# Mutating a minibinder against a BLUF domain-containing protein

A helical phenylalanine stood out at this site on a BLUF domain-containing protein from Pseudomonadota. The site also included a tyrosine-bearing loop and helices rich in acidic residues and arginines.

Target sequence: MDMSDLACWMYISRATILREDADQAIDAIVAVSRPRNAALQITGALVFSGDSFAQAIEGPAEAVAELRALIARDMRHAELMTVADGEQSSRDFASWSLAYSGTAHFVAREIERIRAAIHSEPYHSQRDLRRLLGELSS

Starting minibinder, 82 residues: MKLKVFRWGDYLVGKAIVKAKDEKGRERTRLIILVVEVFGKLSKEDIEEAIKAMKKIAENPDKYDEVELLGKKVKVTLSWLR

The predicted pose of the binder on its target:
Amino acid sequence: MDMSDLACWMYISRATILREDADQAIDAIVAVSRPRNAALQITGALVFSGDSFAQAIEGPAEAVAELRALIARDMRHAELMTVADGEQSSRDFASWSLAYSGTAHFVAREIERIRAAIHSEPYHSQRDLRRLLGELSS
Amino acid sequence: MKLKVFRWGDYLVGKAIVKAKDEKGRERTRLIILVVEVFGKLSKEDIEEAIKAMKKIAENPDKYDEVELLGKKVKVTLSWLR
């Protein structure tokens, strides 16, 4: 696999999953995603805040593009907003994981703040989401 | 137990990864997030005190709904790593 084609994509979306169904839905997402992403050489982190998903994926450019298209069609979320995409020189994540699934107000508030600022402060939004995913996954 | 403490804007955030039993008695890895709003600068002594208090909370995560940290009330938030 040619690592010079390493790509990344980060997004925030609004979850369509009711909170009462969240544990089952998140378990189902992880059960499919973990083996698929390992097979595609995709690393990254997924966060679920009850209201929103946020994720970074990184890996071979073709695999990232295929997974991005799959995620964009997934009915478990809507209002998908890209925070960052493009080539990168090295991976930020050792594996793919669900870094956080919970009810901490801090996590939900920071995702919403970042979402609200994507257009007005795109550099800060990208930096802050990358940092949030990194802190929660490490 | 691993505890990481970091500053995020006006917040001091503690993240702890512990082993704890879930509702069905299974031992699982648990993520604890503690957040305290701070204004101004924290001394190294304040940070060390906060780390010590966060460690005590993380050792007994089910005993606390709200605690005092650096003179402020802090809600304890728990999740399970999957």

All structures and outcomes here were computed, so they describe how good an interface was predicted to be, with no experiment behind them. Each mutant was made from the parent sequence, the best design up to that point, and compared with it. All mutations were in the binder.

## I33V

I33, in the third strand, rested against target Y100. Shortening it to valine left computed binding about level. Valine only grazed the ring, suggesting that this contact contributed little. The parent sequence kept isoleucine.

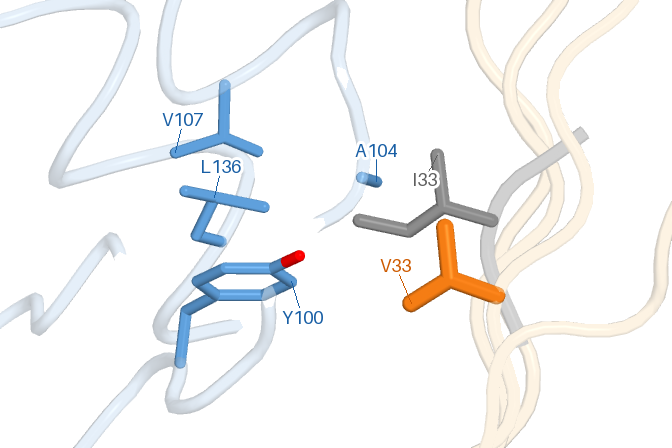
I33V near target Y100, A104, V107 and L136, with the old side chain gray, the new one orange and target residues blue. Dashes in these pictures mark polar contacts in a single prediction; the text counts only contacts that most of the models share.

## F6R

First-strand F6, which lay against target E135, became arginine. The predicted loss was large, and the mutation was dropped. The binder could not be placed reliably on the target. Although arginine can pair with glutamate, this position may have needed a flat, nonpolar face against the carbon stem of E135.

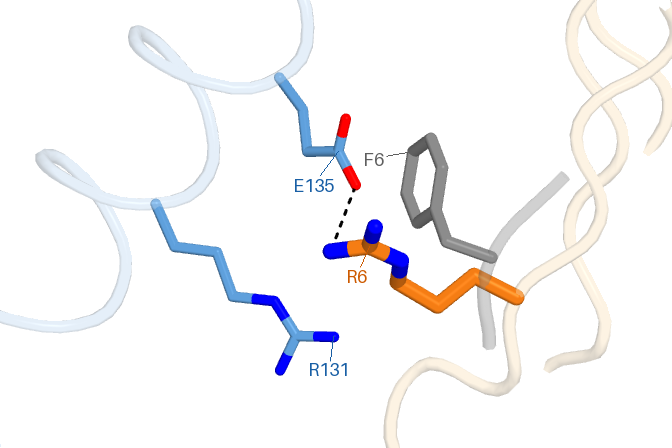
F6R beside target R131 and E135.

## T77E and S79G

In the sixth strand, T77 leaned on target T103 and A104, while S79 skimmed target Y100, S101 and G102. With glutamate and glycine in their places, computed binding went up sharply, and this mutant became the parent sequence.

E77 sat against target A104 and H105 and hydrogen-bonded to the backbone of H105 and F106. A carboxylate suits the exposed backbone amides at the start of a helix, so it plausibly acted as a cap. G79 still only skimmed the loop, but binder W80 gained a backbone-to-backbone hydrogen bond with target S101. Binder R26 also formed salt bridges with target D23 and D27, while I33 left target Y100. The two mutations' contributions could not be separated.

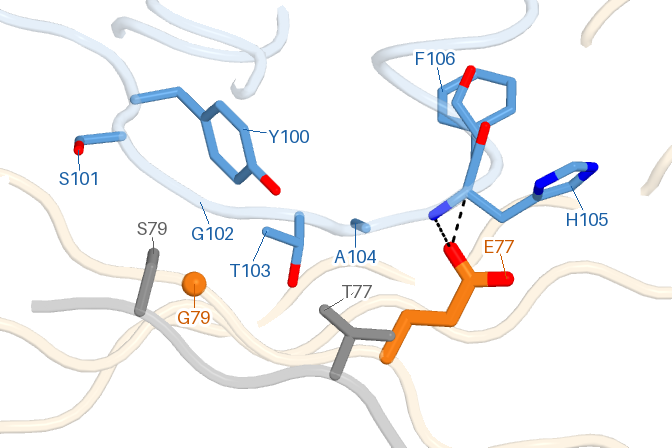
T77E and S79G along target residues Y100 to F106.

## R26E and R82I

Third-strand R26 and terminal R82 both paired with target D23 and D27. R82 also touched target I26 and L98 and made backbone-mediated hydrogen bonds with D23, R34 and L98. Changing the arginines to glutamate and isoleucine was computed to be unfavorable, and neither mutation was kept.

E26 found no lasting partner, and I82 made only nonpolar contact with target V30 and L98. Binder I33 returned to target Y100, but E77 lost its bond to target F106. Removing positive charge beside an acidic helix was the likely cost.

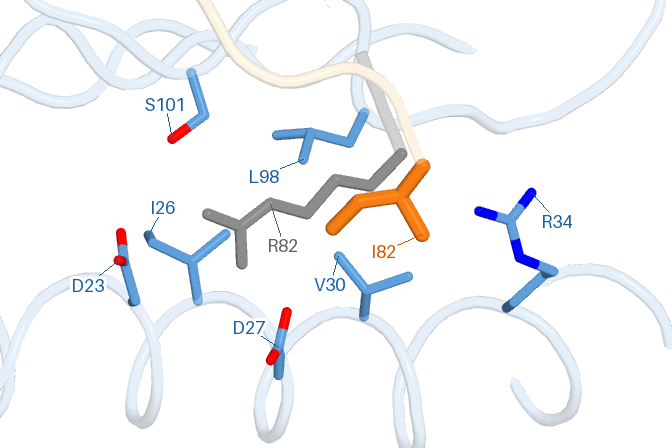
R82I among target D23, I26, D27, V30, R34 and L98.

## G14A

G14, in the second strand, had no stable contact with the target. Alanine brought a predicted gain and was carried forward. It made no stable contact either, although binder L81 settled against target Y100 and K4 lost a hydrogen bond to target S138. The contacts offered no clear explanation. Replacing a flexible glycine may have steadied the sheet.

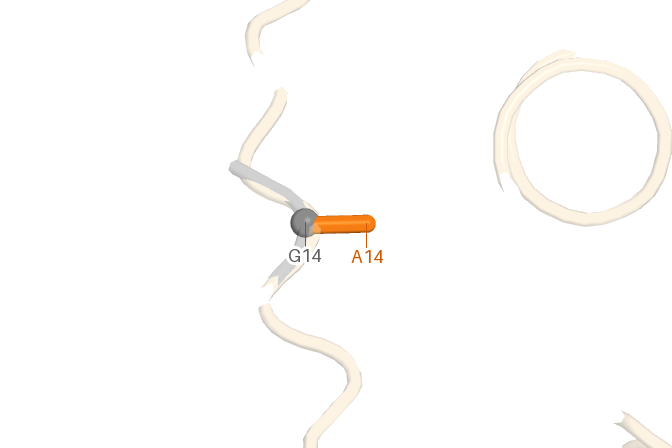
G14A, with no target residue near enough to draw.

## K4L and E77H

First-strand K4 formed a salt bridge with target E135, and E77 held the backbone of target H105 and F106. With leucine and histidine there, computed binding fell steeply, and the parent sequence stood. No dependable bound arrangement emerged. Leucine cannot form a salt bridge and histidine is a poor substitute for a capping carboxylate, so either could have been responsible.

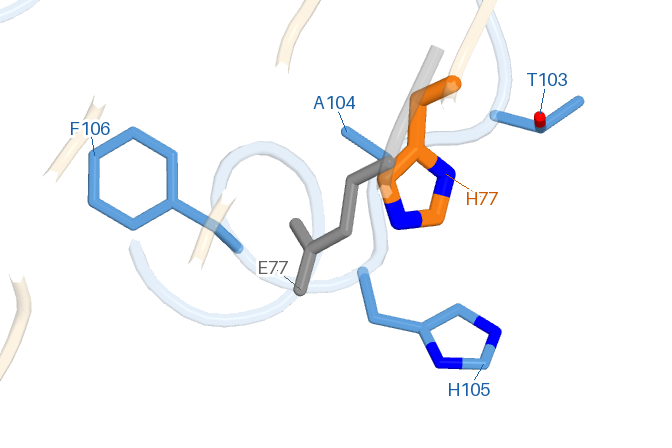
E77H beside target T103, A104, H105 and F106.

## R28K and L78F

Third-strand R28 paired with target D27, and sixth-strand L78 brushed the target loop between Y100 and A104. Introducing lysine and phenylalanine gave a predicted loss, and both were set aside.

K28 hardly reached D27. F78 gained a backbone hydrogen bond to target Y100, but binder L81 left that residue, and target F106 lost its packing with I33 and its bond to E77. Lysine's shorter reach or a shift caused by the added ring may have been to blame.

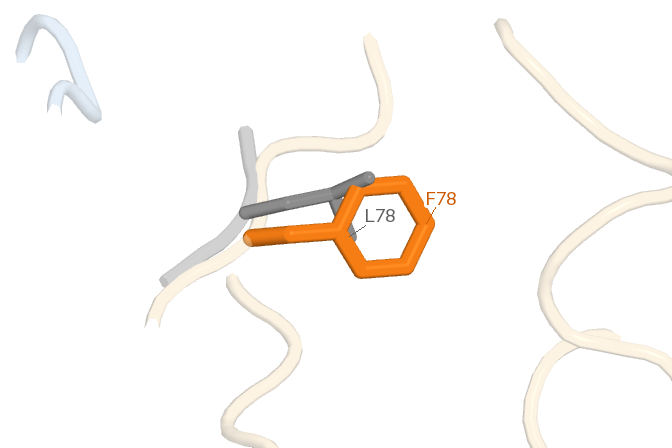
L78F, with no target residue close enough to show.

## R28H

R28, the partner of target D27, was changed alone to histidine. This was computed to be strongly unfavorable and was not retained. H28 had no steady partner, binder R26 lost its salt bridge to target D23, and L81 slipped off target Y100. A short, mostly neutral side chain probably served the acidic helix poorly.

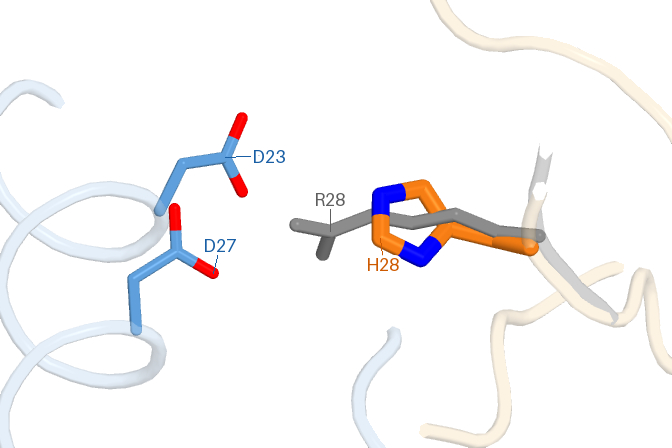
R28H with target D23 and D27.

## W8V and L81W

First-strand W8 nestled among target F106, E110, R131 and L132, hydrogen-bonding to E110. Sixth-strand L81 covered target A99 and Y100. Making them valine and tryptophan, respectively, caused a large predicted loss, and the mutant was discarded.

V8 reached only F106, and W81 only A99. Binder R7 lost its backbone bond to target R131, and Y11 left target R109. New contacts from binder K4 and K15 to the target's C-terminal end did not compensate. Emptying the space W8 had filled was a plausible cause, though L81W may have contributed.

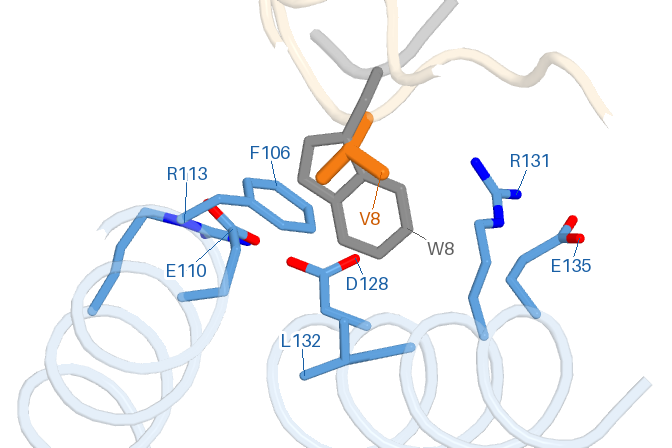
W8V among target F106, E110, R131 and L132.

## R28S

Serine was substituted for R28, which bridged to target D27. Computed binding went down, so arginine stayed. S28 made no lasting contact, and binder R26 again lost target D23. Lost charge pairing fitted both this result and the histidine one, but did not explain why histidine cost more.

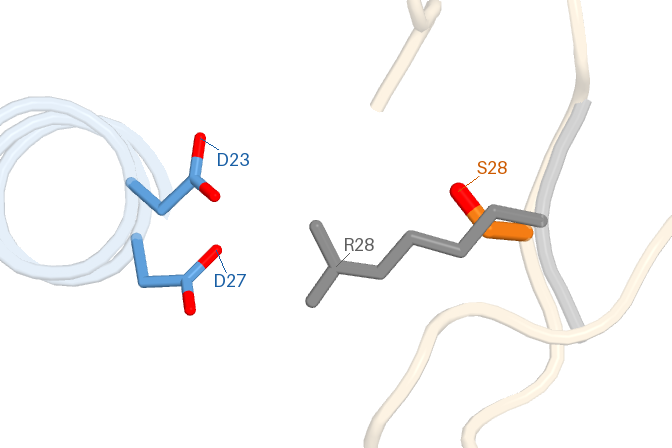
R28S with target D23 and D27.

## K15L and L78K

Second-strand K15 hydrogen-bonded to the backbone of target E135 and S138, while L78 lightly touched the target's Y100 loop. Swapping their identities made no appreciable difference to predicted binding, and the parent sequence was unchanged.

L15 rested on E135, K78 stayed peripheral, and binder K4 picked up a bond to the E135 backbone. These additions may have offset the lost K15 bonds and the lost packing of binder I33 and L81.

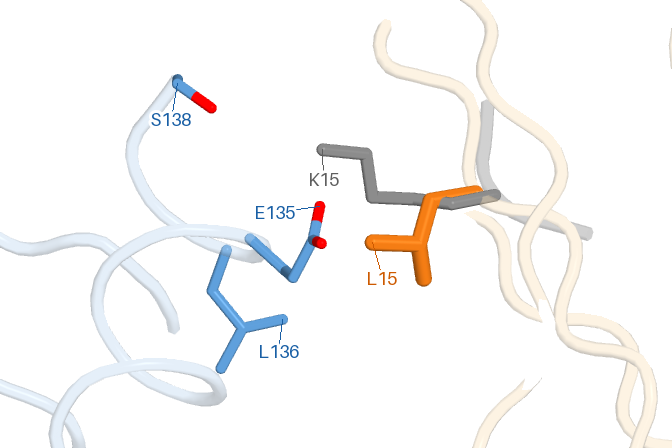
K15L beside target E135, L136 and S138.

## I33A and L78V

I33 by now lay against target F106, and L78 grazed the preceding target loop. Trimming them to alanine and valine sent computed binding far down, and neither was kept.

A33 lost steady contact, and binder L81 left target Y100, although V78 gained a backbone bond to it. Alanine may have left a hollow beside F106, but its effect was not isolated.

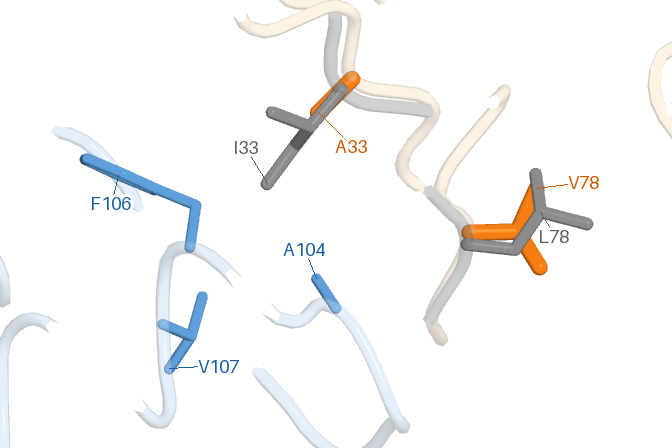
L78V and I33A near target A104, F106 and V107.

## F6G and W8H

F6 covered target E135, and W8 filled the space between target F106, E110, R131 and L132. Replacing them with glycine and histidine was computed to be highly unfavorable, and the parent sequence remained. The complex had no trustworthy predicted arrangement. Shrinking both aromatics probably removed too much of the first strand's packing surface.

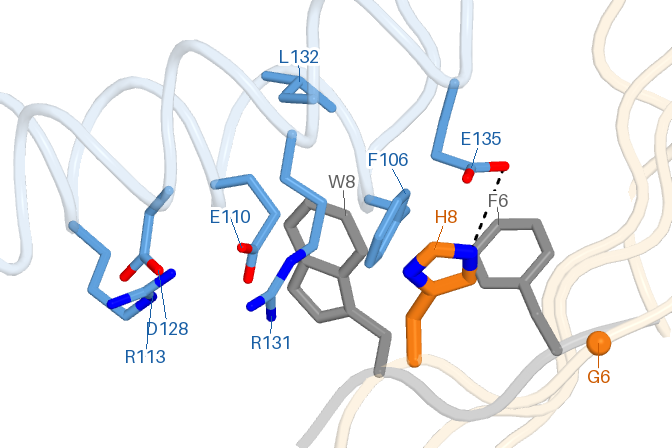
W8H and F6G among target F106, E110, R131, L132 and E135.

## R26H and R28I

R26 bridged to target D23 and D27, and R28 to D27. A predicted loss followed their replacement by histidine and isoleucine, so both arginines stayed. Neither new residue held on to the target, and binder L81 lost target Y100. This again suggested that the aspartates favored long, positive partners.

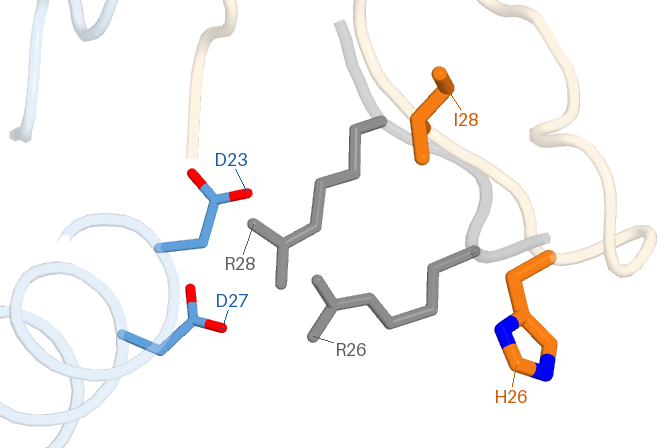
R26H and R28I with target D23 and D27.

## W8H and L78Y

Histidine replaced W8, which touched target F106, E110, R131 and L132, and tyrosine replaced L78 at the fringe of the target's Y100 loop. Computed binding dropped heavily, and the mutant was not carried forward.

H8 kept F106 and the hydrogen bond to E110 but no longer reached R131 or L132. Binder R7, Y11 and I33 also lost contacts, while Y78 remained marginal. The hydrogen bond seemed insufficient without tryptophan's broad ring, though a cost from L78Y could not be excluded.

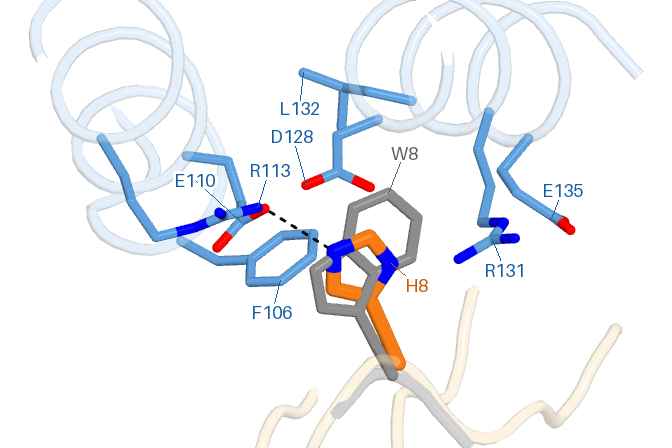
W8H among target F106, E110, R131 and L132.

## I33L

I33, against target F106, became its isomer leucine. The change was computed to be roughly neutral and was not adopted. L33 only brushed target A104, F106 and V107. Together with the earlier valine, this suggested that moderate nonpolar bulk mattered more here than an exact fit.

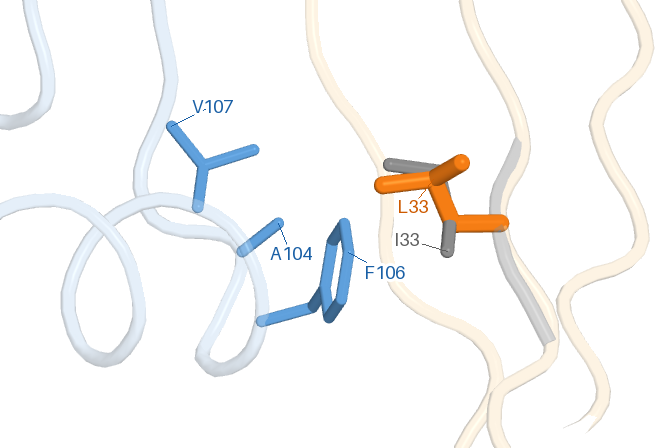
I33L near target A104, F106 and V107.

## R82K

R82 paired with target D23 and D27, lay along I26 and L98, and made a backbone hydrogen bond to R34. Lysine produced a large predicted loss, and arginine was retained.

K82 preserved most of these contacts and added target V30, but lost D23. Binder R26 and R28 lost their bridges to target D23 and D27, respectively, and binder E23 came close to the like-charged target D23. The charge network appeared disturbed, though the contacts did not clearly explain a greater loss than in the earlier mutant containing R82I.

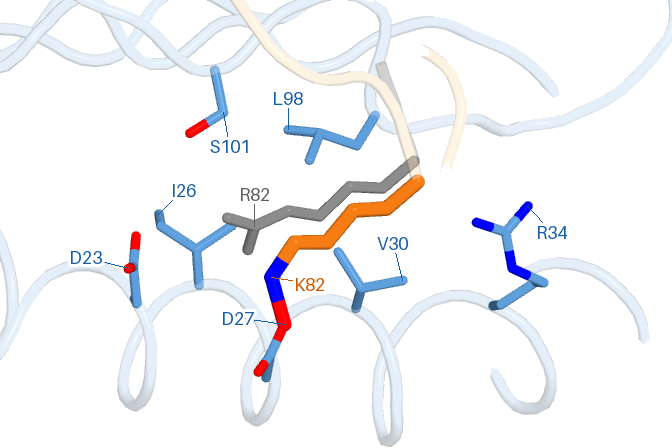
R82K among target D23, I26, D27, V30, R34 and L98.

## Y11E

Second-strand Y11, which leaned on target R109, became glutamate. Computed binding went up, and the mutation joined the parent sequence. E11 formed a salt bridge with R109 while the other contacts held, so charge pairing probably suited this arginine better than aromatic packing.

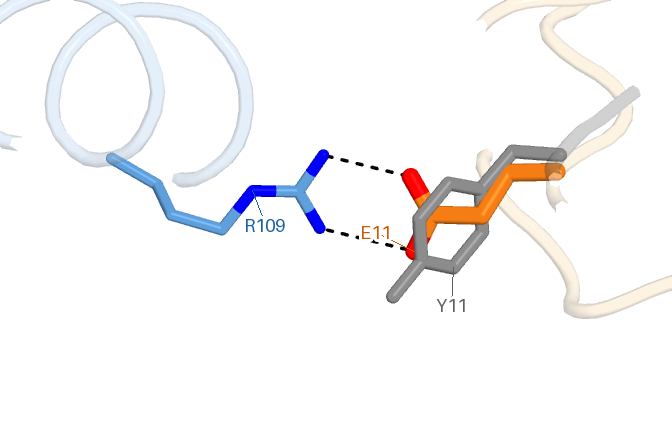
Y11E beside target R109.

## L31V and I57V

Third-strand L31 sat on target Y100, whereas I57, in the binder's helix, had no steady target contact. Changing both to valine was computed to be favorable, and both were kept.

V31 still met Y100, and V57 remained off the interface. Binder K4 regained its bond to target S138, and K15 added packing and a hydrogen bond to target L136. Binder K4 lost packing on target E135, R28 a bridge to target D23, and L81 its contact with Y100. The sheet may have settled differently, but neither mutation could be credited alone.

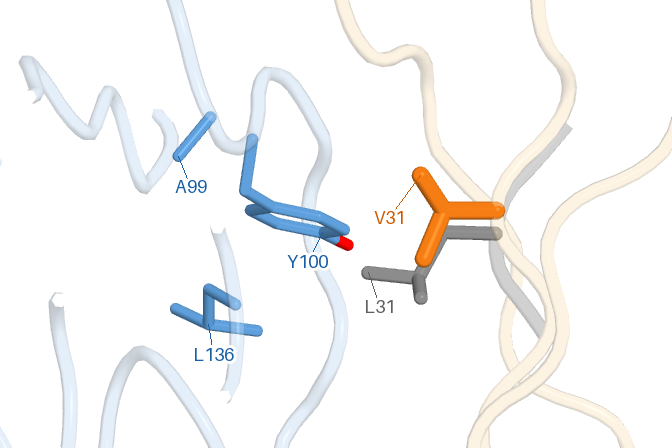
L31V near target A99, Y100 and L136.

## What the predictions favored

The best design carried Y11E, G14A, L31V, I57V, T77E and S79G. It showed a large predicted gain over the start and a confidently modelled interface.

Final sequence: MKLKVFRWGDELVAKAIVKAKDEKGRERTRVIILVVEVFGKLSKEDIEEAIKAMKKVAENPDKYDEVELLGKKVKVELGWLR

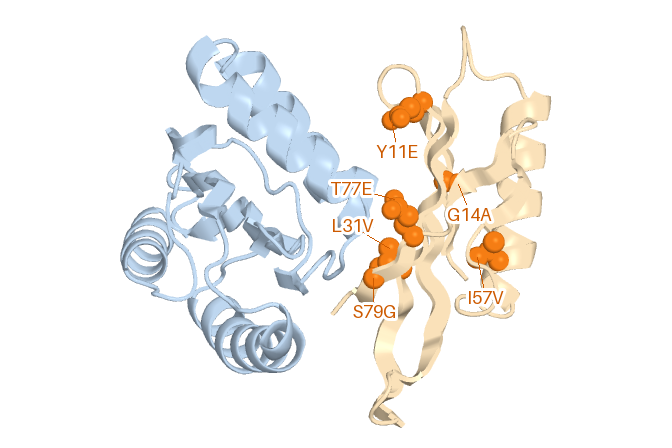
The final complex, with the target pale blue, the binder pale orange and side chains that differ from the start as orange spheres.

The predictions favored large aromatics in the binder's first strand: W8 reaching from target F106 and E110 to R131 and L132, and F6 against target E135. Nonpolar binder residues V13, I33 and V35 surrounded target F106, with valine or leucine tolerated at 33, and V31 met target Y100. Away from the interface, alanine was preferred to glycine at 14.

The favored charges complemented their local partners. Glutamate at 11 faced target R109, and glutamate at 77, introduced with G79, met the backbone of target H105 and F106. Arginines at 26, 28 and 82 suited target D23 and D27, although R28 had no steady contact in the final model.

The predictions argued against shrinking W8, placing arginine at 6, changing K4 and E77 together to leucine and histidine, or combining A33 with V78. They also disfavored every tested replacement of the arginines near the acidic helix, even by lysine.